# Substitutions in an antibody against a phage head-tail adaptor

The target was a phage head-tail adaptor, or possibly one domain of it: MDIALLNVRIMVQKNTVTVDKIGNHKNEWTDYYSCYATASGESPSENTDAGTVVDNSKIDFTVRYCKAVSAVNSTGYRVLYDGEIYNILGIDHKNFKKRSVKLKCQKVRR

The starting binder was an antibody Fv: VH: QVQLVQSGAEVKKPGASVKVSCKAFGYTFTLYLIHWVRQAPGQGLEWVGWIDPNDGETRYAQKFQGRVTMTRDTSISTAYMELSRLRSDDTAVYYCARNSSSYSNLLVSWGQGTMVTVSS VL: DIQMTQSPSSVSASVGDRVTIACQASQYINKYLNWYQQRPGKAPQLLIYKASNLQSGVPSRFSGSGSGTDFTLTINSLQPEDFATYYCQQSKDYPLTFGGGTKLEIK

The site lay across several target strands and a loop. Heavy-chain CDR-H1 and CDR-H2 met target strand residues Arg9, Met11, Asp31, Tyr32 and Tyr36. CDR-H3 reached target Asp31, Leu80 and the loop carrying Asp82 and Gly83, while the light chain touched target Asp82 and Tyr36.

All structures and effects on binding described here were computed, and none was measured at the bench. Residues are numbered sequentially along each chain, without an antibody numbering scheme. Each step made one substitution in the working design, the best design up to that point, and was judged against it.

## Step 1: Heavy-chain Leu31Phe

Leu31Phe, in CDR-H1, brought a large predicted loss and was dropped. Leucine had rested against target Asp31 and Tyr32, but with phenylalanine the antibody could not be placed reliably. The rigid ring may have been too bulky for that spot.

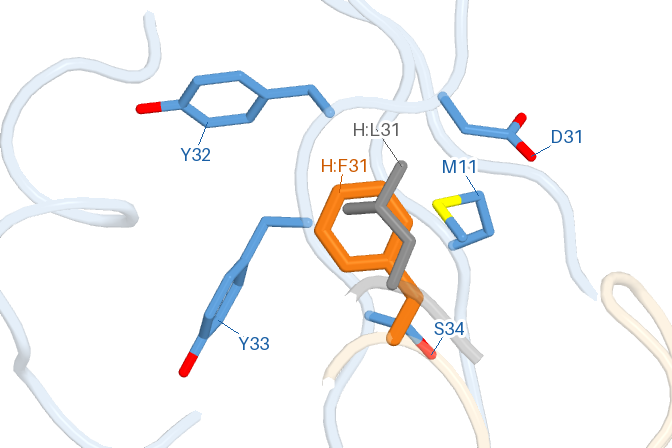
Heavy-chain Leu31Phe, with the old side chain in gray, the new one in orange, and target residues including Asp31, Tyr32 and Tyr33 in blue. Throughout, dashed lines are the polar contacts of just the one model drawn; a bond that most other predictions lack is treated as absent in the text.

## Step 2: Heavy-chain Tyr32Ala

Predicted affinity was far lower with Tyr32Ala, so tyrosine stayed. This CDR-H1 residue had packed against target Met11 and Asp31 and hydrogen-bonded to the aspartate. Alanine offers neither a broad ring nor a hydroxyl, which may be why no dependable binding arrangement emerged.

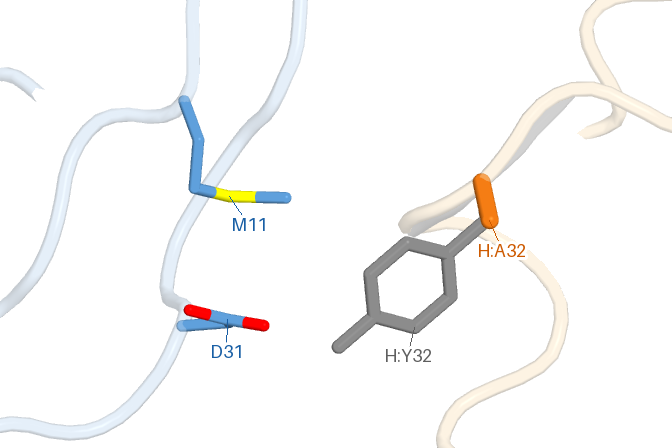
Heavy-chain Tyr32Ala, overlaid on the earlier pose beside target Met11 and Asp31.

## Step 3: Heavy-chain Ser102Thr

The modelled interface deteriorated with Ser102Thr in CDR-H3, and the substitution was set aside. Serine had touched target Leu80, and its backbone had hydrogen-bonded to the backbones of target Asp82 and Gly83. Threonine kept the Leu80 and Gly83 contacts but lost the bond to Asp82, and heavy-chain Ser101 lost its bond to target Asp31. Branching so close to the backbone may have disturbed the loop.

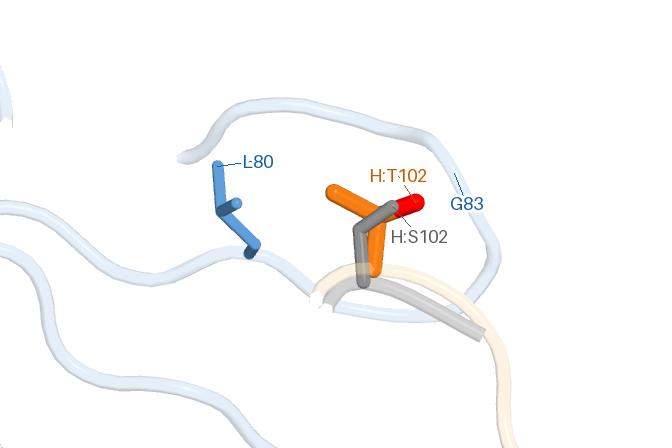
Heavy-chain Ser102Thr next to target Leu80 and Gly83.

## Step 4: Heavy-chain Tyr103Ala

Tyr103Ala was expected to reduce affinity sharply and was not kept. The CDR-H3 tyrosine had lain against target Asp82 and Gly83, and without it the prediction became uncertain. Glycine leaves the backbone exposed for a flat ring to cover, something alanine's methyl group probably could not do.

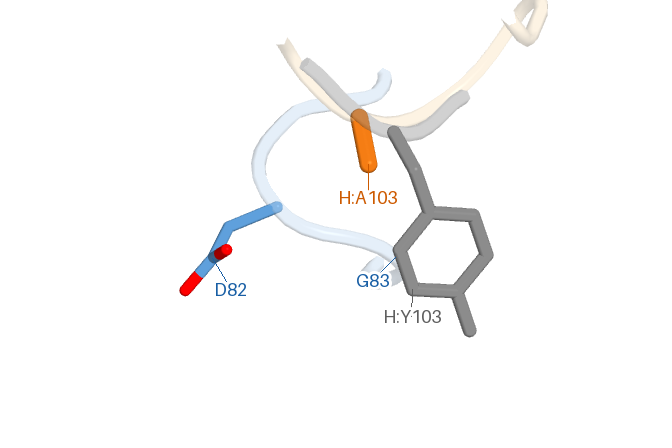
Heavy-chain Tyr103Ala at target Asp82 and Gly83.

## Step 5: Heavy-chain Tyr32Trp

Tyr32Trp gave a large predicted loss, leaving the working design unchanged. No trustworthy pose remained to compare with tyrosine's contacts at target Met11 and Asp31. Since alanine had also fared badly, the position seemed to depend on tyrosine's particular shape and hydroxyl, and a larger aromatic ring was no replacement.

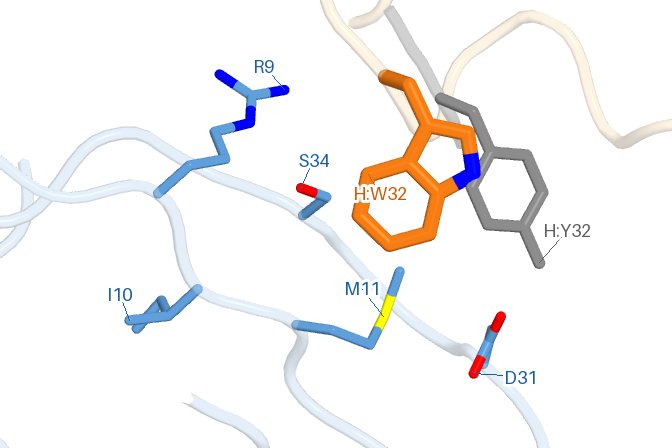
Heavy-chain Tyr32Trp among target Arg9, Met11 and Asp31.

## Step 6: Heavy-chain Leu31Gln

With Leu31Gln, predicted affinity was much lower, and leucine was retained. Its packing on target Asp31 and Tyr32 gave way to a complex too uncertain to interpret. Glutamine is near leucine in size but polar, so this result and the phenylalanine one together suggested a need for a medium-sized, nonpolar side chain.

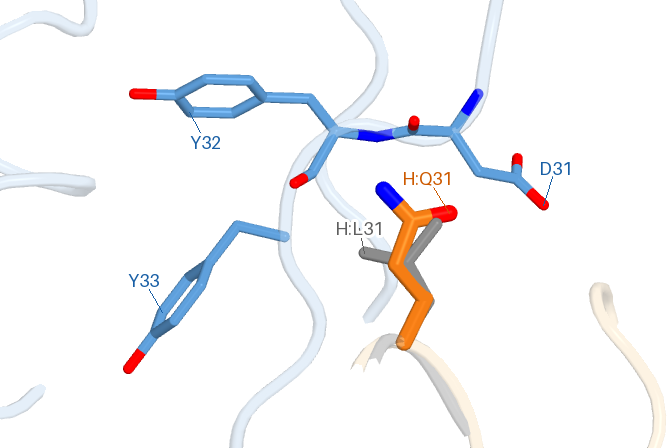
Heavy-chain Leu31Gln, overlaid on the earlier pose with target Asp31, Tyr32 and Tyr33.

## Step 7: Heavy-chain Leu33Val

Leu33Val in CDR-H1 produced a predicted loss and was discarded. Both residues packed against target Arg9, so the contacts alone did not explain the difference. The shorter valine may have covered less of the arginine's hydrocarbon stem.

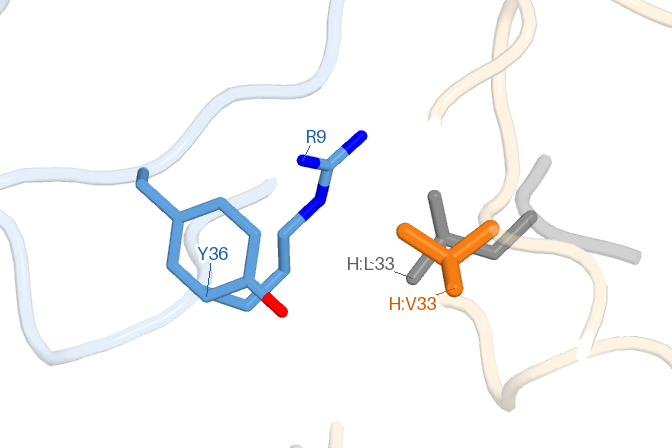
Heavy-chain Leu33Val near target Arg9 and Tyr36.

## Step 8: Heavy-chain Ser101Arg

Ser101Arg in CDR-H3 was expected to reduce affinity, so serine stayed. Its hydrogen bond to target Asp31 became a salt bridge, and the arginine also reached target Leu80. Elsewhere, heavy-chain Trp50 gained a hydrogen bond to target Tyr36, but light-chain Tyr32 lost both its hydrogen bond and its packing with target Asp82. The new charge pair apparently did not repay the cost of fitting in a long side chain.

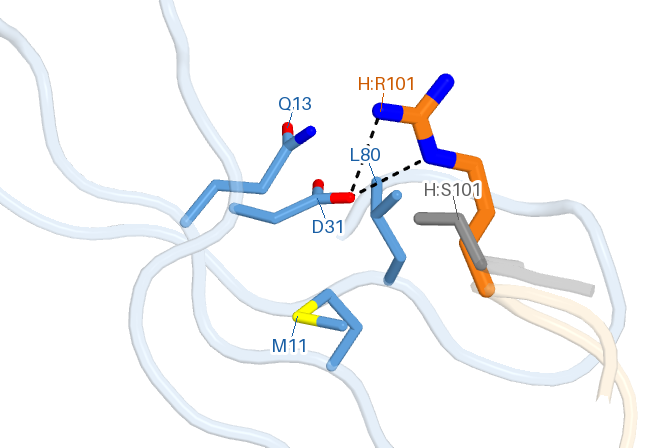
Heavy-chain Ser101Arg with target Met11, Gln13, Asp31 and Leu80.

## Step 9: Heavy-chain Tyr103Ser

Tyr103Ser led to far lower predicted affinity and was rejected. As with alanine, removing the ring from target Asp82 and Gly83 left the antibody without a convincing placement. A small side chain with a hydroxyl was no remedy, which pointed to the ring's surface as the useful feature.

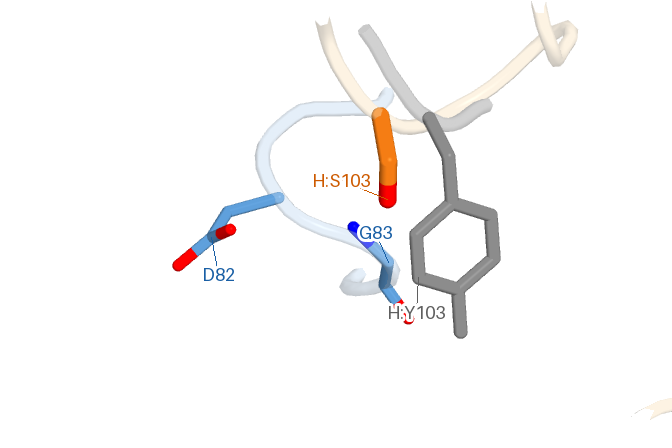
Heavy-chain Tyr103Ser beside target Asp82 and Gly83.

## Step 10: Heavy-chain Ser101Lys

The modelled interface deteriorated with Ser101Lys, which was not adopted. In place of serine's hydrogen bond, lysine formed a salt bridge with target Asp31 and packed against it and target Leu80. The antibody shifted, however, and light-chain Tyr32 no longer packed against target Asp82. As with arginine, a local gain seemed to come at the expense of the wider fit.

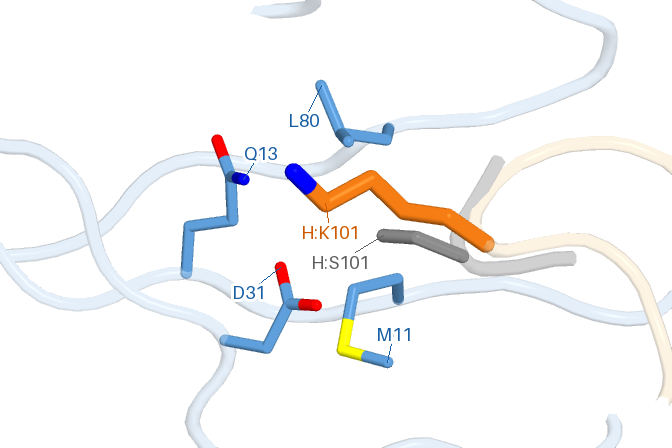
Heavy-chain Ser101Lys near target Asp31 and Leu80.

## Step 11: Heavy-chain Ser102Trp

Ser102Trp brought a predicted gain and entered the working design. Where serine had packed only on target Leu80, tryptophan spread across target Leu80, Gly83 and Ile85 and kept the backbone hydrogen bond to Gly83. Heavy-chain Ser104 also came to rest against target Arg9.

The backbone bond to target Asp82 disappeared, as did the hydrogen bond from light-chain Tyr94 to target Tyr36. Covering a hydrophobic patch with the broad indole ring probably outweighed these losses. Threonine had given up the same Asp82 bond without reaching any new target residue.

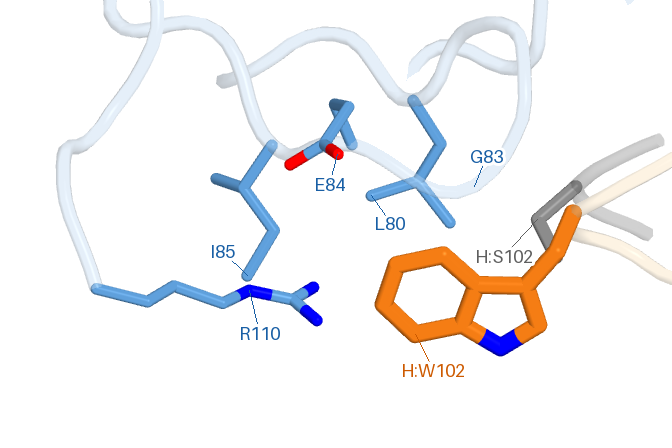
Heavy-chain Ser102Trp with target Leu80, Gly83 and Ile85.

## Step 12: Heavy-chain Asp52Leu

Asp52Leu, made in the design now carrying heavy-chain Trp102, caused a large predicted loss and was dropped. The CDR-H2 aspartate had formed a salt bridge with target Arg9. Leucine still touched the arginine but could not balance its charge, the likely source of the penalty.

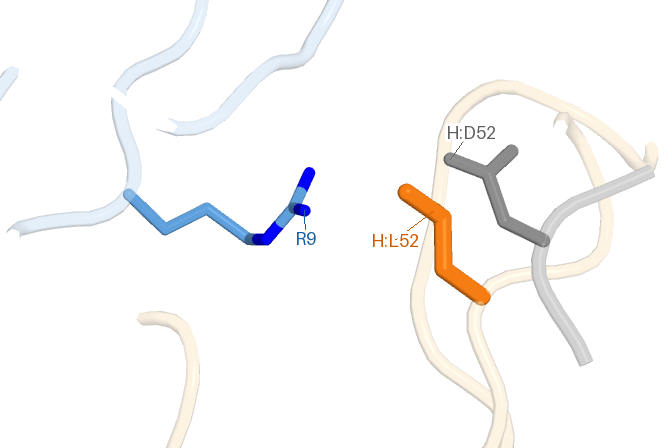
Heavy-chain Asp52Leu facing target Arg9.

## Step 13: Heavy-chain Ser101Gln

Predicted affinity was much lower with Ser101Gln, and serine again remained. Glutamine preserved the hydrogen bond to target Asp31 and added packing on it and target Leu80. Heavy-chain Trp50 and Ser104 gained hydrogen bonds to target Tyr36 and the target Arg9 backbone, respectively, and light-chain Lys50 gained packing on target Asp82. Meanwhile, heavy-chain Tyr32 stopped packing on target Asp31.

These contacts did not account for so large a loss. All three longer residues had fared worse than serine, suggesting that small size mattered more here than added contacts.

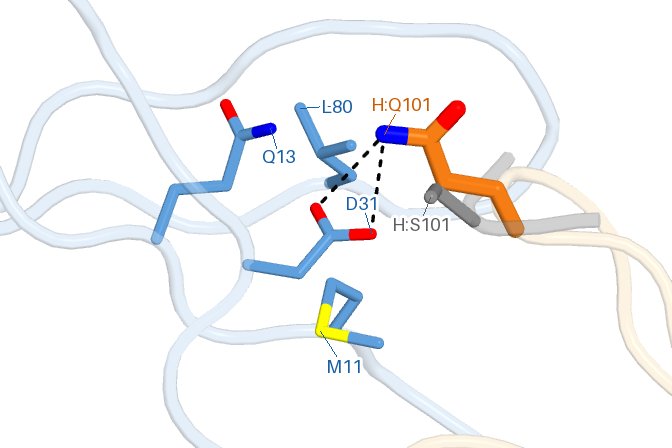
Heavy-chain Ser101Gln among target Met11, Gln13, Asp31 and Leu80.

## Step 14: Heavy-chain Asn54Glu

Asn54Glu in CDR-H2 was expected to reduce affinity and was left out. Asparagine had only grazed target Tyr33, whereas glutamate packed against it. The closer contact did not explain the result, although adding a negative charge near heavy-chain Asp52 and Asp55 may have been costly.

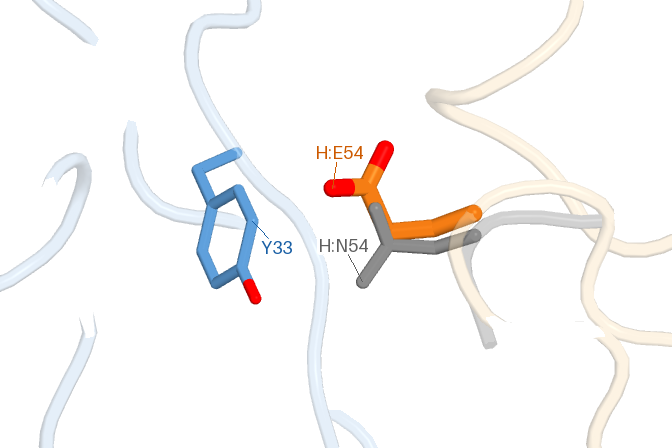
Heavy-chain Asn54Glu beside target Tyr33.

## Step 15: Heavy-chain Asp55Trp

The modelled interface improved with Asp55Trp, which joined Ser102Trp in the working design. The CDR-H2 aspartate had made no consistent contact with the target. Tryptophan hydrogen-bonded to target Tyr33 and lay against target Arg64 and Cys66. In addition, heavy-chain Glu57 formed a salt bridge with target Arg64, and light-chain Tyr94 recovered its hydrogen bond to target Tyr36.

An indole supplies both a wide packing surface and a hydrogen-bond donor. Here it plausibly helped by extending the interface from a position that had no steady contact to sacrifice.

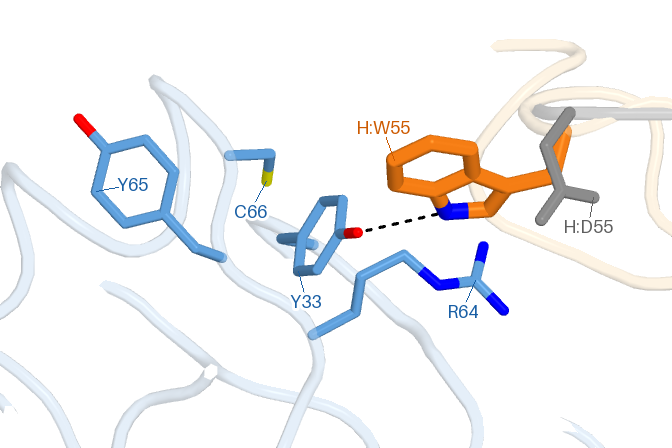
Heavy-chain Asp55Trp with target Tyr33, Arg64 and Cys66, the old binder overlaid on the new pose.

## Step 16: Light-chain Tyr94Met

Tyr94Met in CDR-L3 left predicted affinity about the same, and the working design kept tyrosine. Methionine gave up the hydrogen bond to target Tyr36 and found no lasting contact of its own. That bond therefore seemed to contribute little, in keeping with its loss during the predicted gain of step 11.

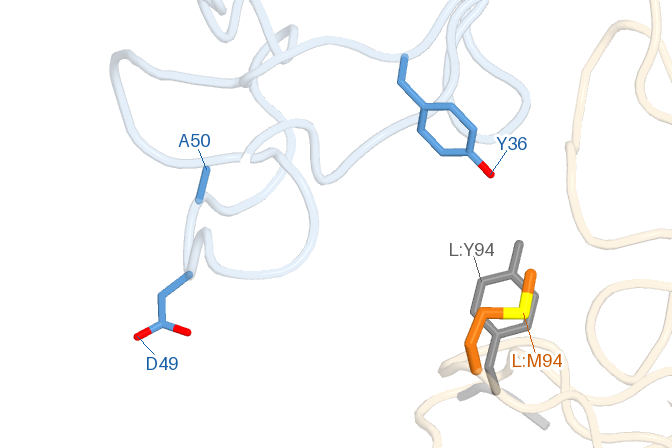
Light-chain Tyr94Met near target Tyr36, Asp49 and Ala50.

## Step 17: Heavy-chain Asp52Phe

A large predicted loss followed Asp52Phe, so aspartate stayed. Phenylalanine could not form the salt bridge with target Arg9, and the complex could no longer be modelled with confidence. Two hydrophobic replacements had now fared badly, strengthening the inference that the negative charge mattered.

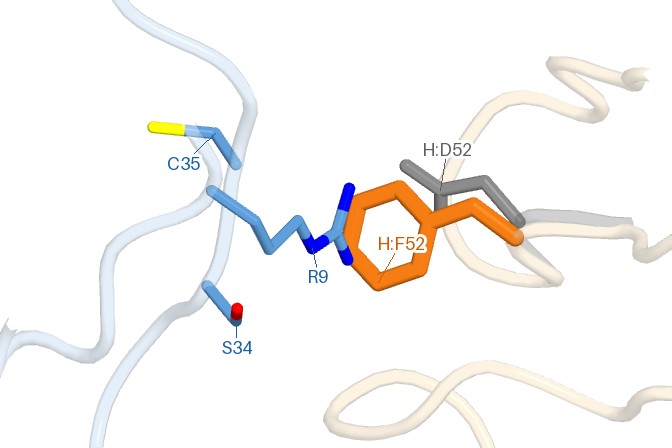
Heavy-chain Asp52Phe, overlaid on the earlier pose with target Arg9, Ser34 and Cys35.

## Step 18: Heavy-chain Leu33Trp

The modelled interface deteriorated severely with Leu33Trp, which was discarded. Leucine had packed on target Arg9, but tryptophan met target Leu6 and Tyr36, with the antibody sitting in a different pose. The indole probably did not fit the original arrangement. With valine also worse, leucine appeared to be the best-suited size.

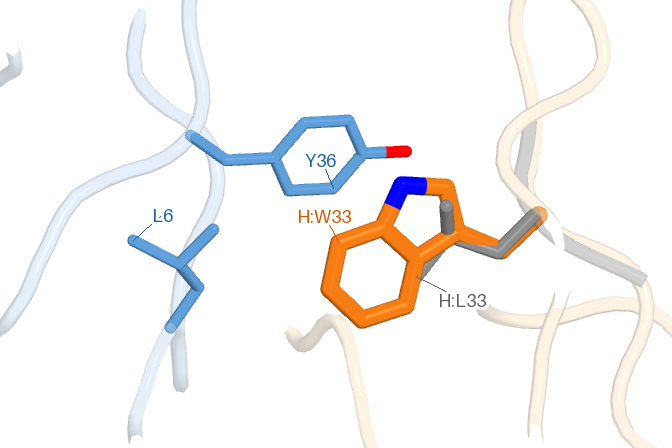
Heavy-chain Leu33Trp with target Leu6 and Tyr36, the old binder overlaid on the new pose.

## The final design

The best design overall carried heavy-chain Asp55Trp and Ser102Trp: VH: QVQLVQSGAEVKKPGASVKVSCKAFGYTFTLYLIHWVRQAPGQGLEWVGWIDPNWGETRYAQKFQGRVTMTRDTSISTAYMELSRLRSDDTAVYYCARNSSWYSNLLVSWGQGTMVTVSS VL: DIQMTQSPSSVSASVGDRVTIACQASQYINKYLNWYQQRPGKAPQLLIYKASNLQSGVPSRFSGSGSGTDFTLTINSLQPEDFATYYCQQSKDYPLTFGGGTKLEIK

Its predicted affinity was far higher than that of the starting antibody. The interface was modelled with moderate confidence, and whether the antibody really binds is unknown.

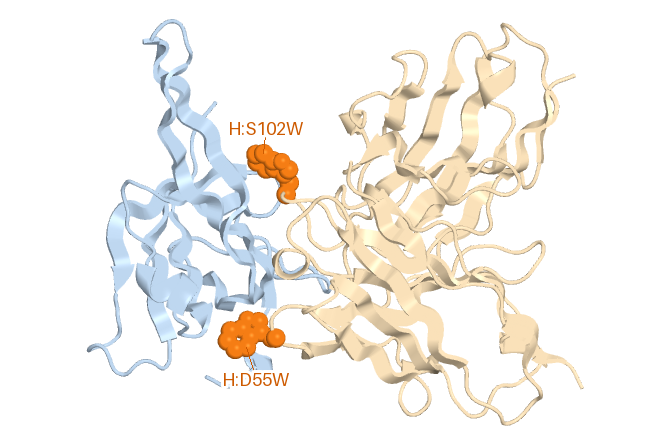
The whole final complex, with the target in pale blue, the binder in pale orange and the side chains that differ from the start as orange spheres.

## What this target wants from a binder

The predictions favored a conserved core. In the heavy chain, that meant medium-sized, nonpolar Leu31 against target Asp31, Tyr32 and Tyr33, with the ring and hydroxyl of heavy-chain Tyr32 at target Met11 and Asp31. Target Arg9 was best served by packing from heavy-chain Leu33 and a negative charge from heavy-chain Asp52. In CDR-H3, the preference was for small, polar Ser101 at target Asp31 and aromatic Tyr103 over target Asp82 and Gly83.

The predicted gains came from large aromatic side chains that reached more target surface: heavy-chain Trp102 on target Leu80, Gly83 and Ile85, and heavy-chain Trp55 at target Tyr33, Arg64 and Cys66. Light-chain position 94 tolerated methionine. Light-chain Tyr32 and Lys50 contacted target Asp82, and heavy-chain Trp50, Glu57 and Ser104 also touched the target, but none was substituted, so their importance went untested.

The predictions argued against resizing heavy-chain positions 31 to 33, making 31 polar, making 52 hydrophobic or removing the ring at 103. They also disfavored glutamate at heavy-chain 54, threonine at 102 and long side chains at 101, even those that formed a salt bridge.